# Fitting a minibinder to precorrin-2 dehydrogenase

The surface covered by the binder was largely helical, with lysines scattered among asparagines, glutamines and an exposed proline. It belonged to precorrin-2 dehydrogenase from Nitrososphaerota.

Target sequence: MIVDLNLQEKSVIVIGGGNEAQKRINSLMNQECNITVISDKVTPQITKLAKLKKIQLKKQKIQDTKFISEFKPDIIITTTNDKKLNQNIINAGKKKKIITYSSDNPEESDFSNPAIIDFEKMIQIAIFTGGRSPAMSKKLKKKSERVFKKIITKEDISQIKIQKIARDATKEKIATPAERKACLSSIMADNEIDQLIKDGQMKKAEKRAITIVRNWK

Starting minibinder, 68 residues: DEFAEAWLENAKSVAKKLEDGDDEDEDFLREMARQLIELYAEFKDEVKDPALLAEAEKYANKFKKLLQ

All structures and binding outcomes here were computed, not measured. Each candidate was made from, and compared with, the best design so far, and mutations were always in the binder.

## Candidate 1

Isoleucine in place of Met32 was predicted to be unfavorable for binding. In the binder's second helix, methionine had rested against target Gln22 and Gln45; the shorter, branched isoleucine reached only Gln22. A backbone hydrogen bond from binder Glu24 to target Lys138 also disappeared.

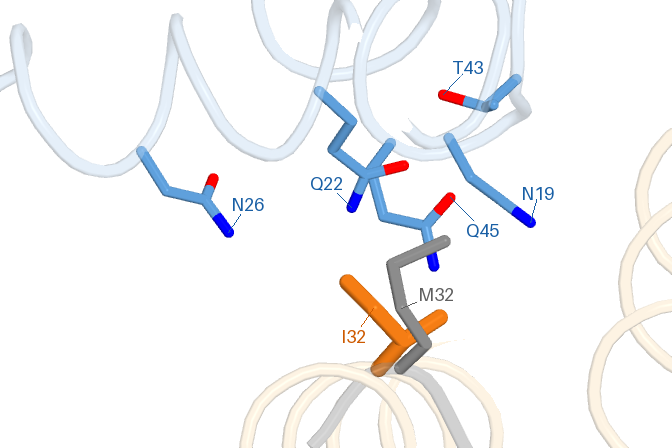
Isoleucine (orange) in place of Met32 (gray), with target residues including Gln22 and Gln45 (blue). Dashes in these pictures mark polar contacts in a single prediction; the description keeps to bonds found in a majority of the models.

## Candidate 2

Asparagine in place of Leu36 appeared to leave predicted binding about the same. This second-helix leucine had only grazed target Pro44 and Gln45, whereas asparagine hydrogen-bonded to Gln45. Binder Glu26 gained a salt bridge to target Lys142, but binder Glu24 lost its backbone bond. The mutation was not kept.

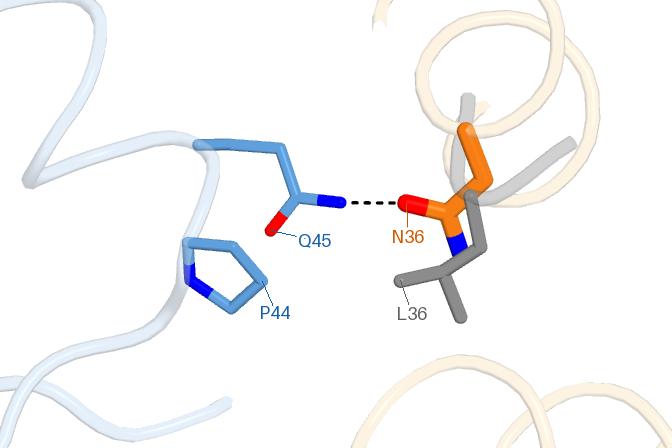
Asparagine in place of Leu36, with target Pro44 and Gln45.

## Candidate 3

The variant with leucine in place of Phe3 showed poorer predicted binding. The first-helix ring had covered target Pro44 and Thr47, while leucine scarcely reached Pro44, probably burying less surface. Binder Glu24 again lost its backbone bond.

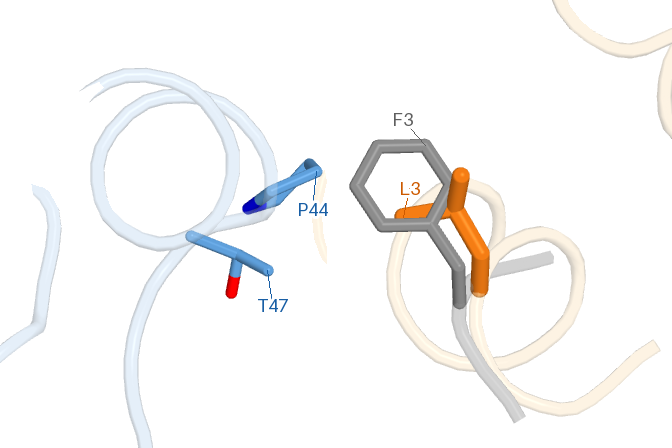
Leucine in place of Phe3, with target Pro44 and Thr47.

## Candidate 4

Consider histidine in place of Asn10 and glycine in place of Phe28, which together improved predicted binding. In the first helix, histidine preserved the hydrogen bond to target Asn19 and contact with Pro44, and added Thr43. In the second, glycine gave up the ring's packing against target Asn19, Gln22 and Lys23.

Binder Asp23 and Glu26 gained salt bridges to target Lys23 and Lys138, respectively, and binder Met32 traded target Gln45 for Asn19. Binder Trp7 left target Pro44, and binder Glu24 lost its backbone bond. Neither mutation could be credited alone, and both were carried forward.

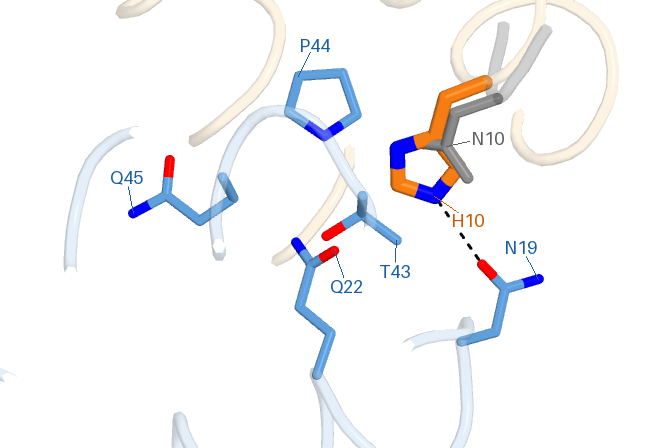
Histidine in place of Asn10, with target Asn19, Thr43 and Pro44.

## Candidate 5

The prediction was that leucine in place of Glu26, with lysine in place of Glu42, weakened binding greatly. Both second-helix glutamates had formed salt bridges, the first with target Lys138 and Lys142, the second with Lys48. Leucine could form none, and the new lysine probably repelled Lys48. An added bridge from binder Asp25 to target Arg24 did not compensate.

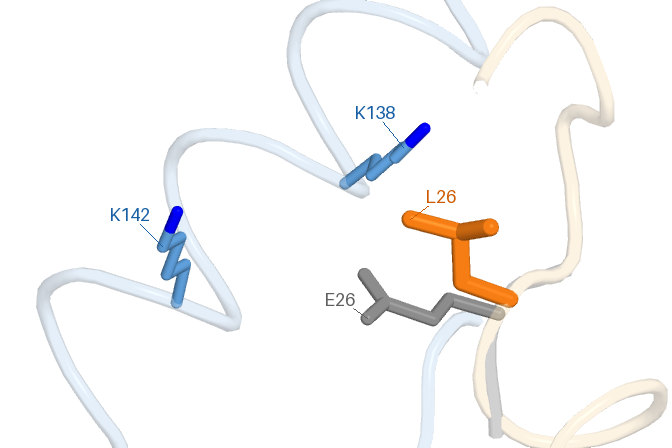
Leucine in place of Glu26, with target Lys138 and Lys142.

## Candidate 6

Glutamine in place of Leu39 was computed to be highly unfavorable for binding. This second-helix leucine had nestled against target Pro44, Gln45 and Lys48. Glutamine offered only a hydrogen bond to Gln45, and binder Phe3 lost target Thr47. Despite new polar contacts elsewhere, nonpolar packing seemed more valuable.

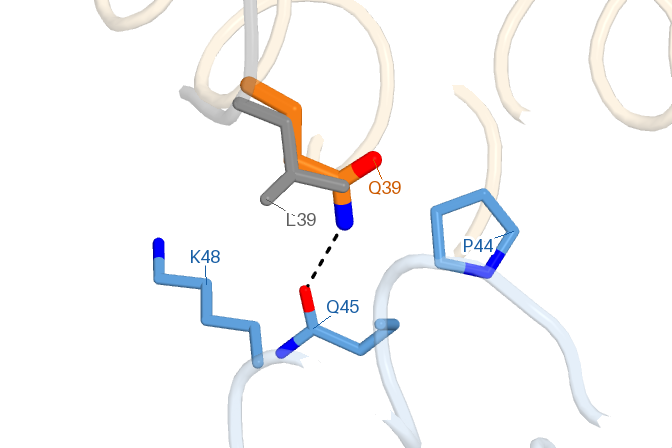
Glutamine in place of Leu39, with target Pro44, Gln45 and Lys48.

## Candidate 7

Aspartate in place of Glu42 appeared to have little effect on predicted binding. The shorter acid still paired with target Lys48, suggesting that charge mattered more than reach. Glutamate was retained.

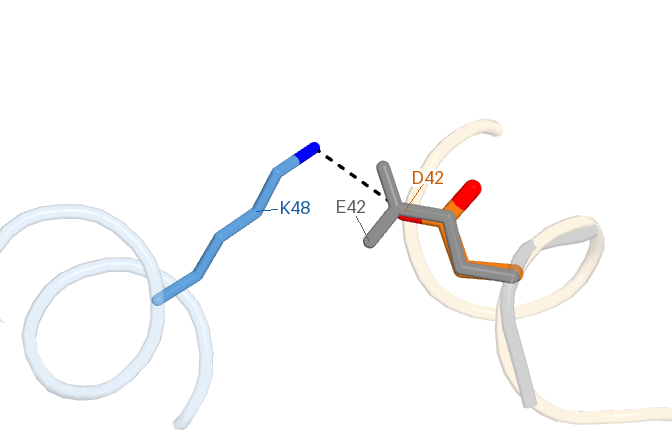
Aspartate in place of Glu42, with target Lys48.

## Candidate 8

The variant with arginine in place of Gly28 and histidine in place of Leu39 showed far poorer predicted binding. It could not be placed reliably on the target. Arginine may have repelled target Lys23, or histidine may have spoiled the leucine's packing.

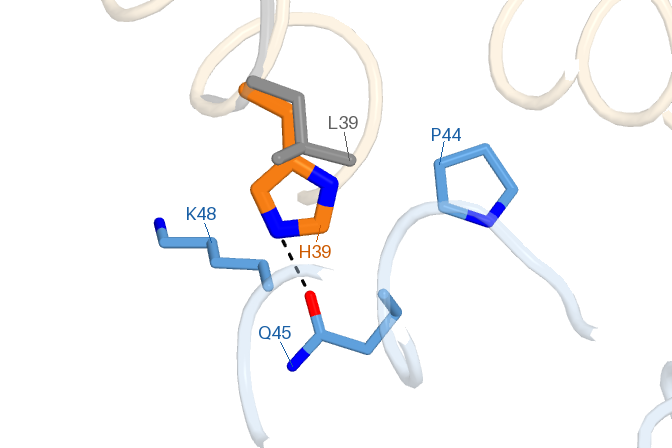
Histidine in place of Leu39, with target Pro44, Gln45 and Lys48.

## Candidate 9

Consider tyrosine in place of Gly28, which sharply worsened modelled binding. The ring lay against target Lys23, which glycine had only brushed, and binder Trp7 regained target Pro44. However, binder Gln35 lost its hydrogen bond to target Asn26, and binder Leu39 lost target Gln45. Bulk here may have shifted the helix.

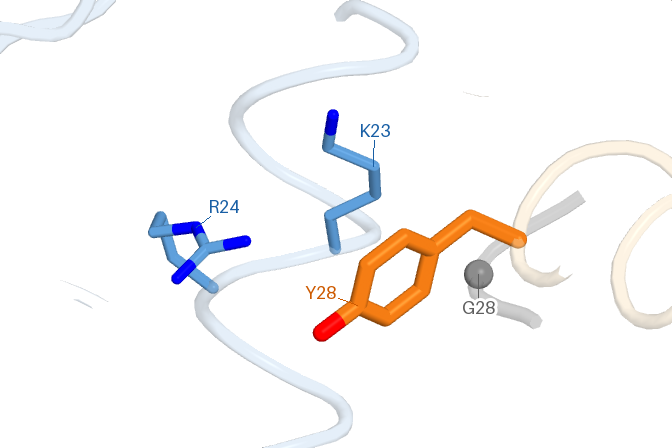
Tyrosine in place of Gly28, with target Lys23 and Arg24.

## Candidate 10

Arginine in place of Glu24 was predicted to weaken binding greatly. This loop glutamate had made only glancing contact with target Pro134 and Lys138, and the variant gave no trustworthy complex. The contacts did not explain the result, although repulsion from Lys138 was plausible.

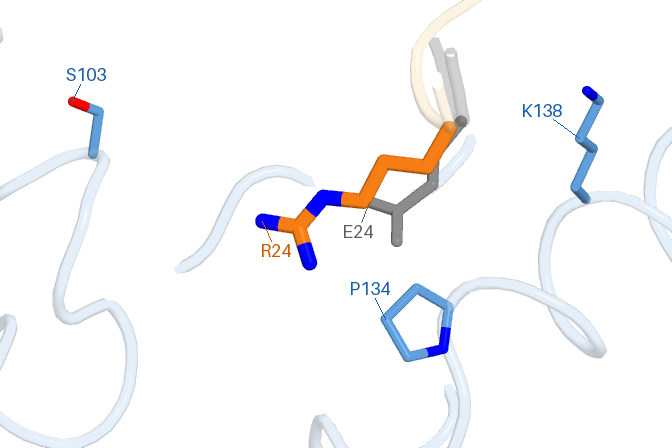
Arginine in place of Glu24, with target Pro134 and Lys138.

## Candidate 11

Histidine in place of Glu31, with proline in place of Glu38, had a strongly unfavorable effect on predicted binding. Histidine made fuller contact with target Asn26, but proline removed a salt bridge to target Lys48. Lacking a backbone amide hydrogen, proline may also have disrupted the second helix, where both mutations sat.

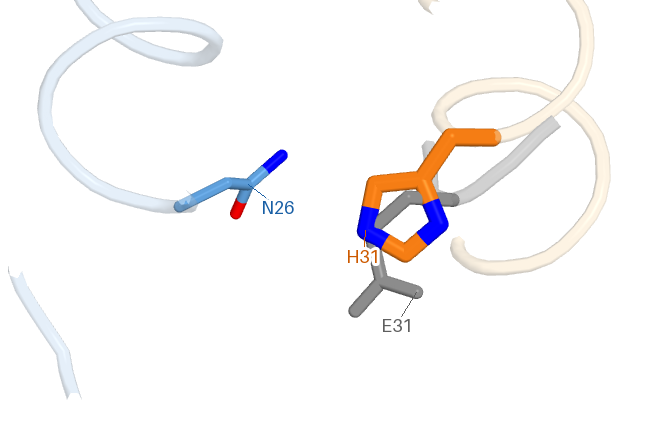
Histidine in place of Glu31, with target Asn26.

## Candidate 12

Serine in place of both Asp27 and Gln35 appeared to impair predicted binding severely. From the second helix, aspartate had paired with target Lys141, and glutamine had hydrogen-bonded to target Gln22 and Asn26. Serine was perhaps too short for either role, but the variant's placement was too uncertain to tell.

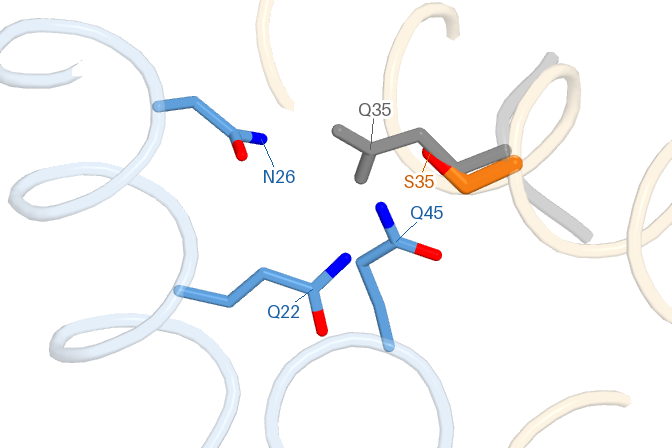
Serine in place of Gln35, with target Gln22, Asn26 and Gln45.

## Candidate 13

The variant with phenylalanine in place of Glu31 showed much poorer computed binding. The ring leaned on target Asn26, which glutamate had hardly reached, and the first helix gained contacts. Yet binder Asp25 lost its bridge to target Lys23, binder Met32 its packing against target Asn19, and binder Gln35 its hydrogen bond to target Gln22. Those losses probably outweighed the gains.

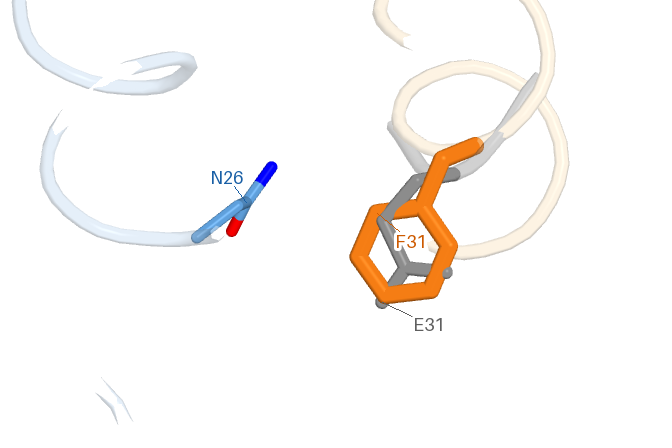
Phenylalanine in place of Glu31, with target Asn26.

## Candidate 14

Consider tyrosine in place of Asp25 and leucine in place of Asp27, which made predicted binding far worse. These acids, in the loop and second helix, had paired with target Lys23 and Lys141. No dependable bound arrangement emerged, possibly because neither replacement supplied a negative charge.

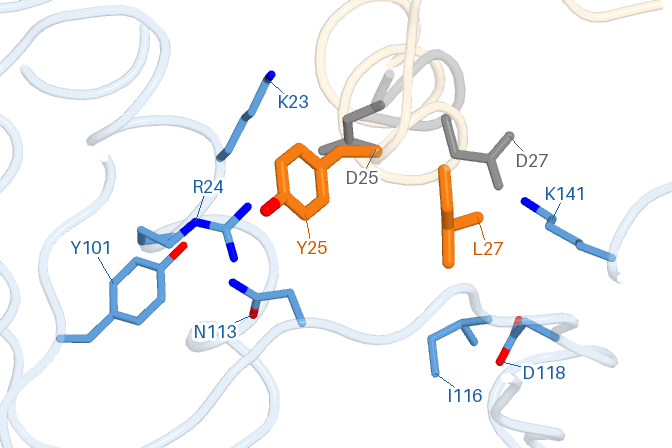
Tyrosine in place of Asp25 and leucine in place of Asp27, with target Lys23, Arg24 and Lys141.

## Candidate 15

Isoleucine in place of Met32, now alongside binder His10 and Gly28, was predicted to strengthen binding. Both side chains lay against target Asn19, Gln22 and Lys23, and binder Asp23 came near the like-charged target Glu20, so the contacts did not explain the gain. Unlike in candidate 1, methionine had no contact with target Gln45 to lose, which may have removed a cost. This became the best design so far.

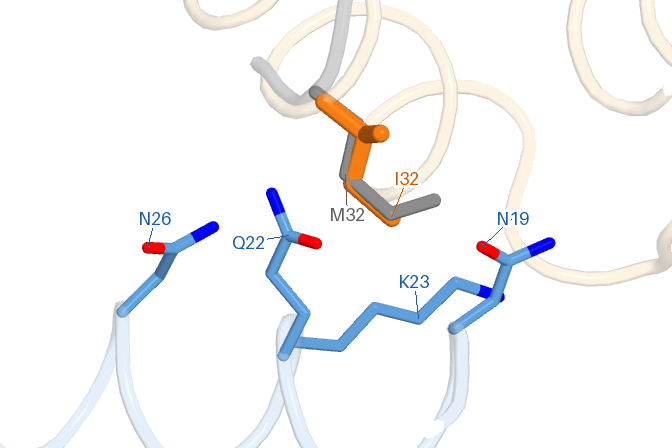
Isoleucine in place of Met32, with target Asn19, Gln22 and Lys23.

## Candidate 16

Glutamate in place of Asp27, with glutamine in place of Ile32, was very unfavorable for modelled binding. Glutamate kept the bridge to target Lys141. Glutamine still met target Asn19 and Gln22 but lost Lys23, as did binder Asp23. The lysine's hydrocarbon stem may have preferred a nonpolar neighbor, though neither mutation was tested alone.

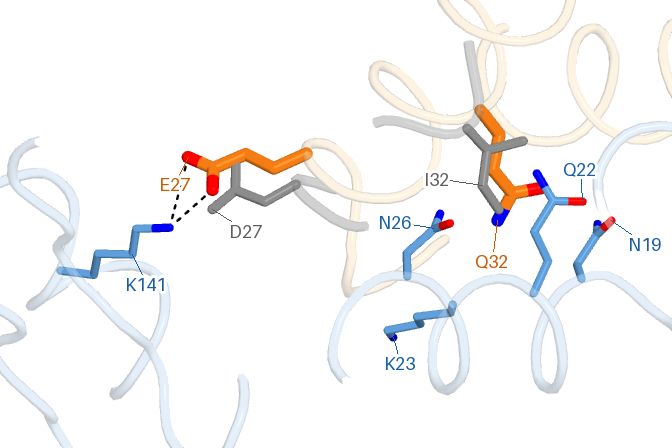
Glutamine in place of Ile32 and glutamate in place of Asp27, with target Gln22, Lys23 and Lys141.

## Candidate 17

The prediction was that threonine in place of Gln35 weakened binding greatly. Threonine preserved the hydrogen bond to target Gln22 and contact with Gln45, but lost the bond to Asn26. Glutamine's longer amide side chain apparently spanned partners that one hydroxyl could not.

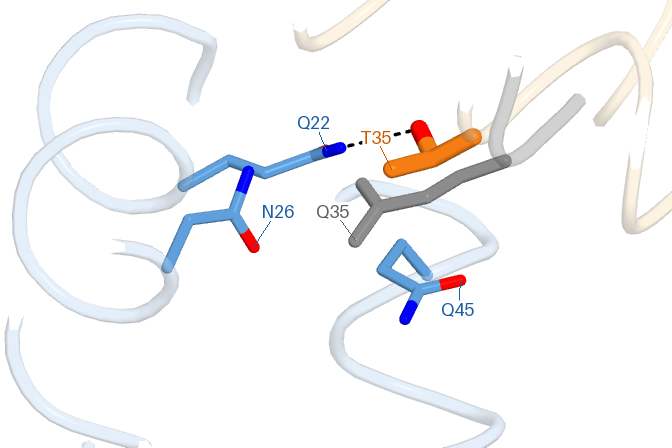
Threonine in place of Gln35, with target Gln22, Asn26 and Gln45.

## What this target wanted from a binder

The best design overall was candidate 15, which carried His10, Gly28 and Ile32. It was predicted to bind far better than the start, with a confidently modelled interface.

Final sequence: DEFAEAWLEHAKSVAKKLEDGDDEDEDGLREIARQLIELYAEFKDEVKDPALLAEAEKYANKFKKLLQ

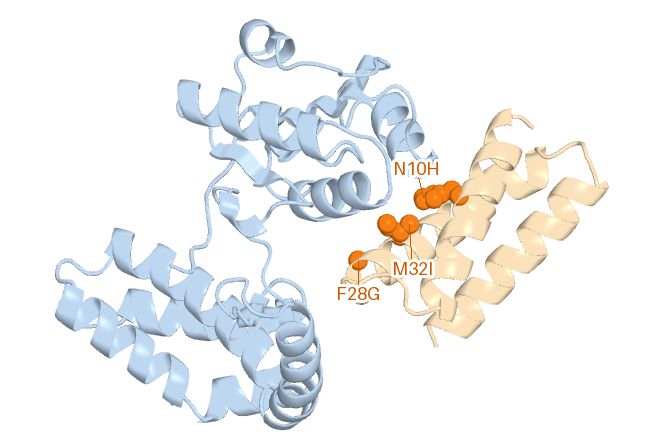
The final complex, with the target pale blue, the binder pale orange and side chains that differ from the start as orange spheres.

The predictions favored nonpolar cover around target Pro44 from binder Phe3 and Leu39, with binder His10 nearby hydrogen-bonding to target Asn19. Along the target helix from Asn19 to Asn26, they favored a long amide at binder position 35 and, once His10 and Gly28 were present, isoleucine at 32.

They also favored acids facing the lysines: binder Asp23 and Asp25 at target Lys23, binder Glu26 at target Lys138, binder Asp27 at target Lys141, and either acid at binder position 42 at target Lys48. They disfavored bulky residues at binder positions 28 and 31, polar ones at 32 and 39, shorter ones at 3 and 35, and removing or reversing interface negative charges, although several of these lessons rested on paired mutations.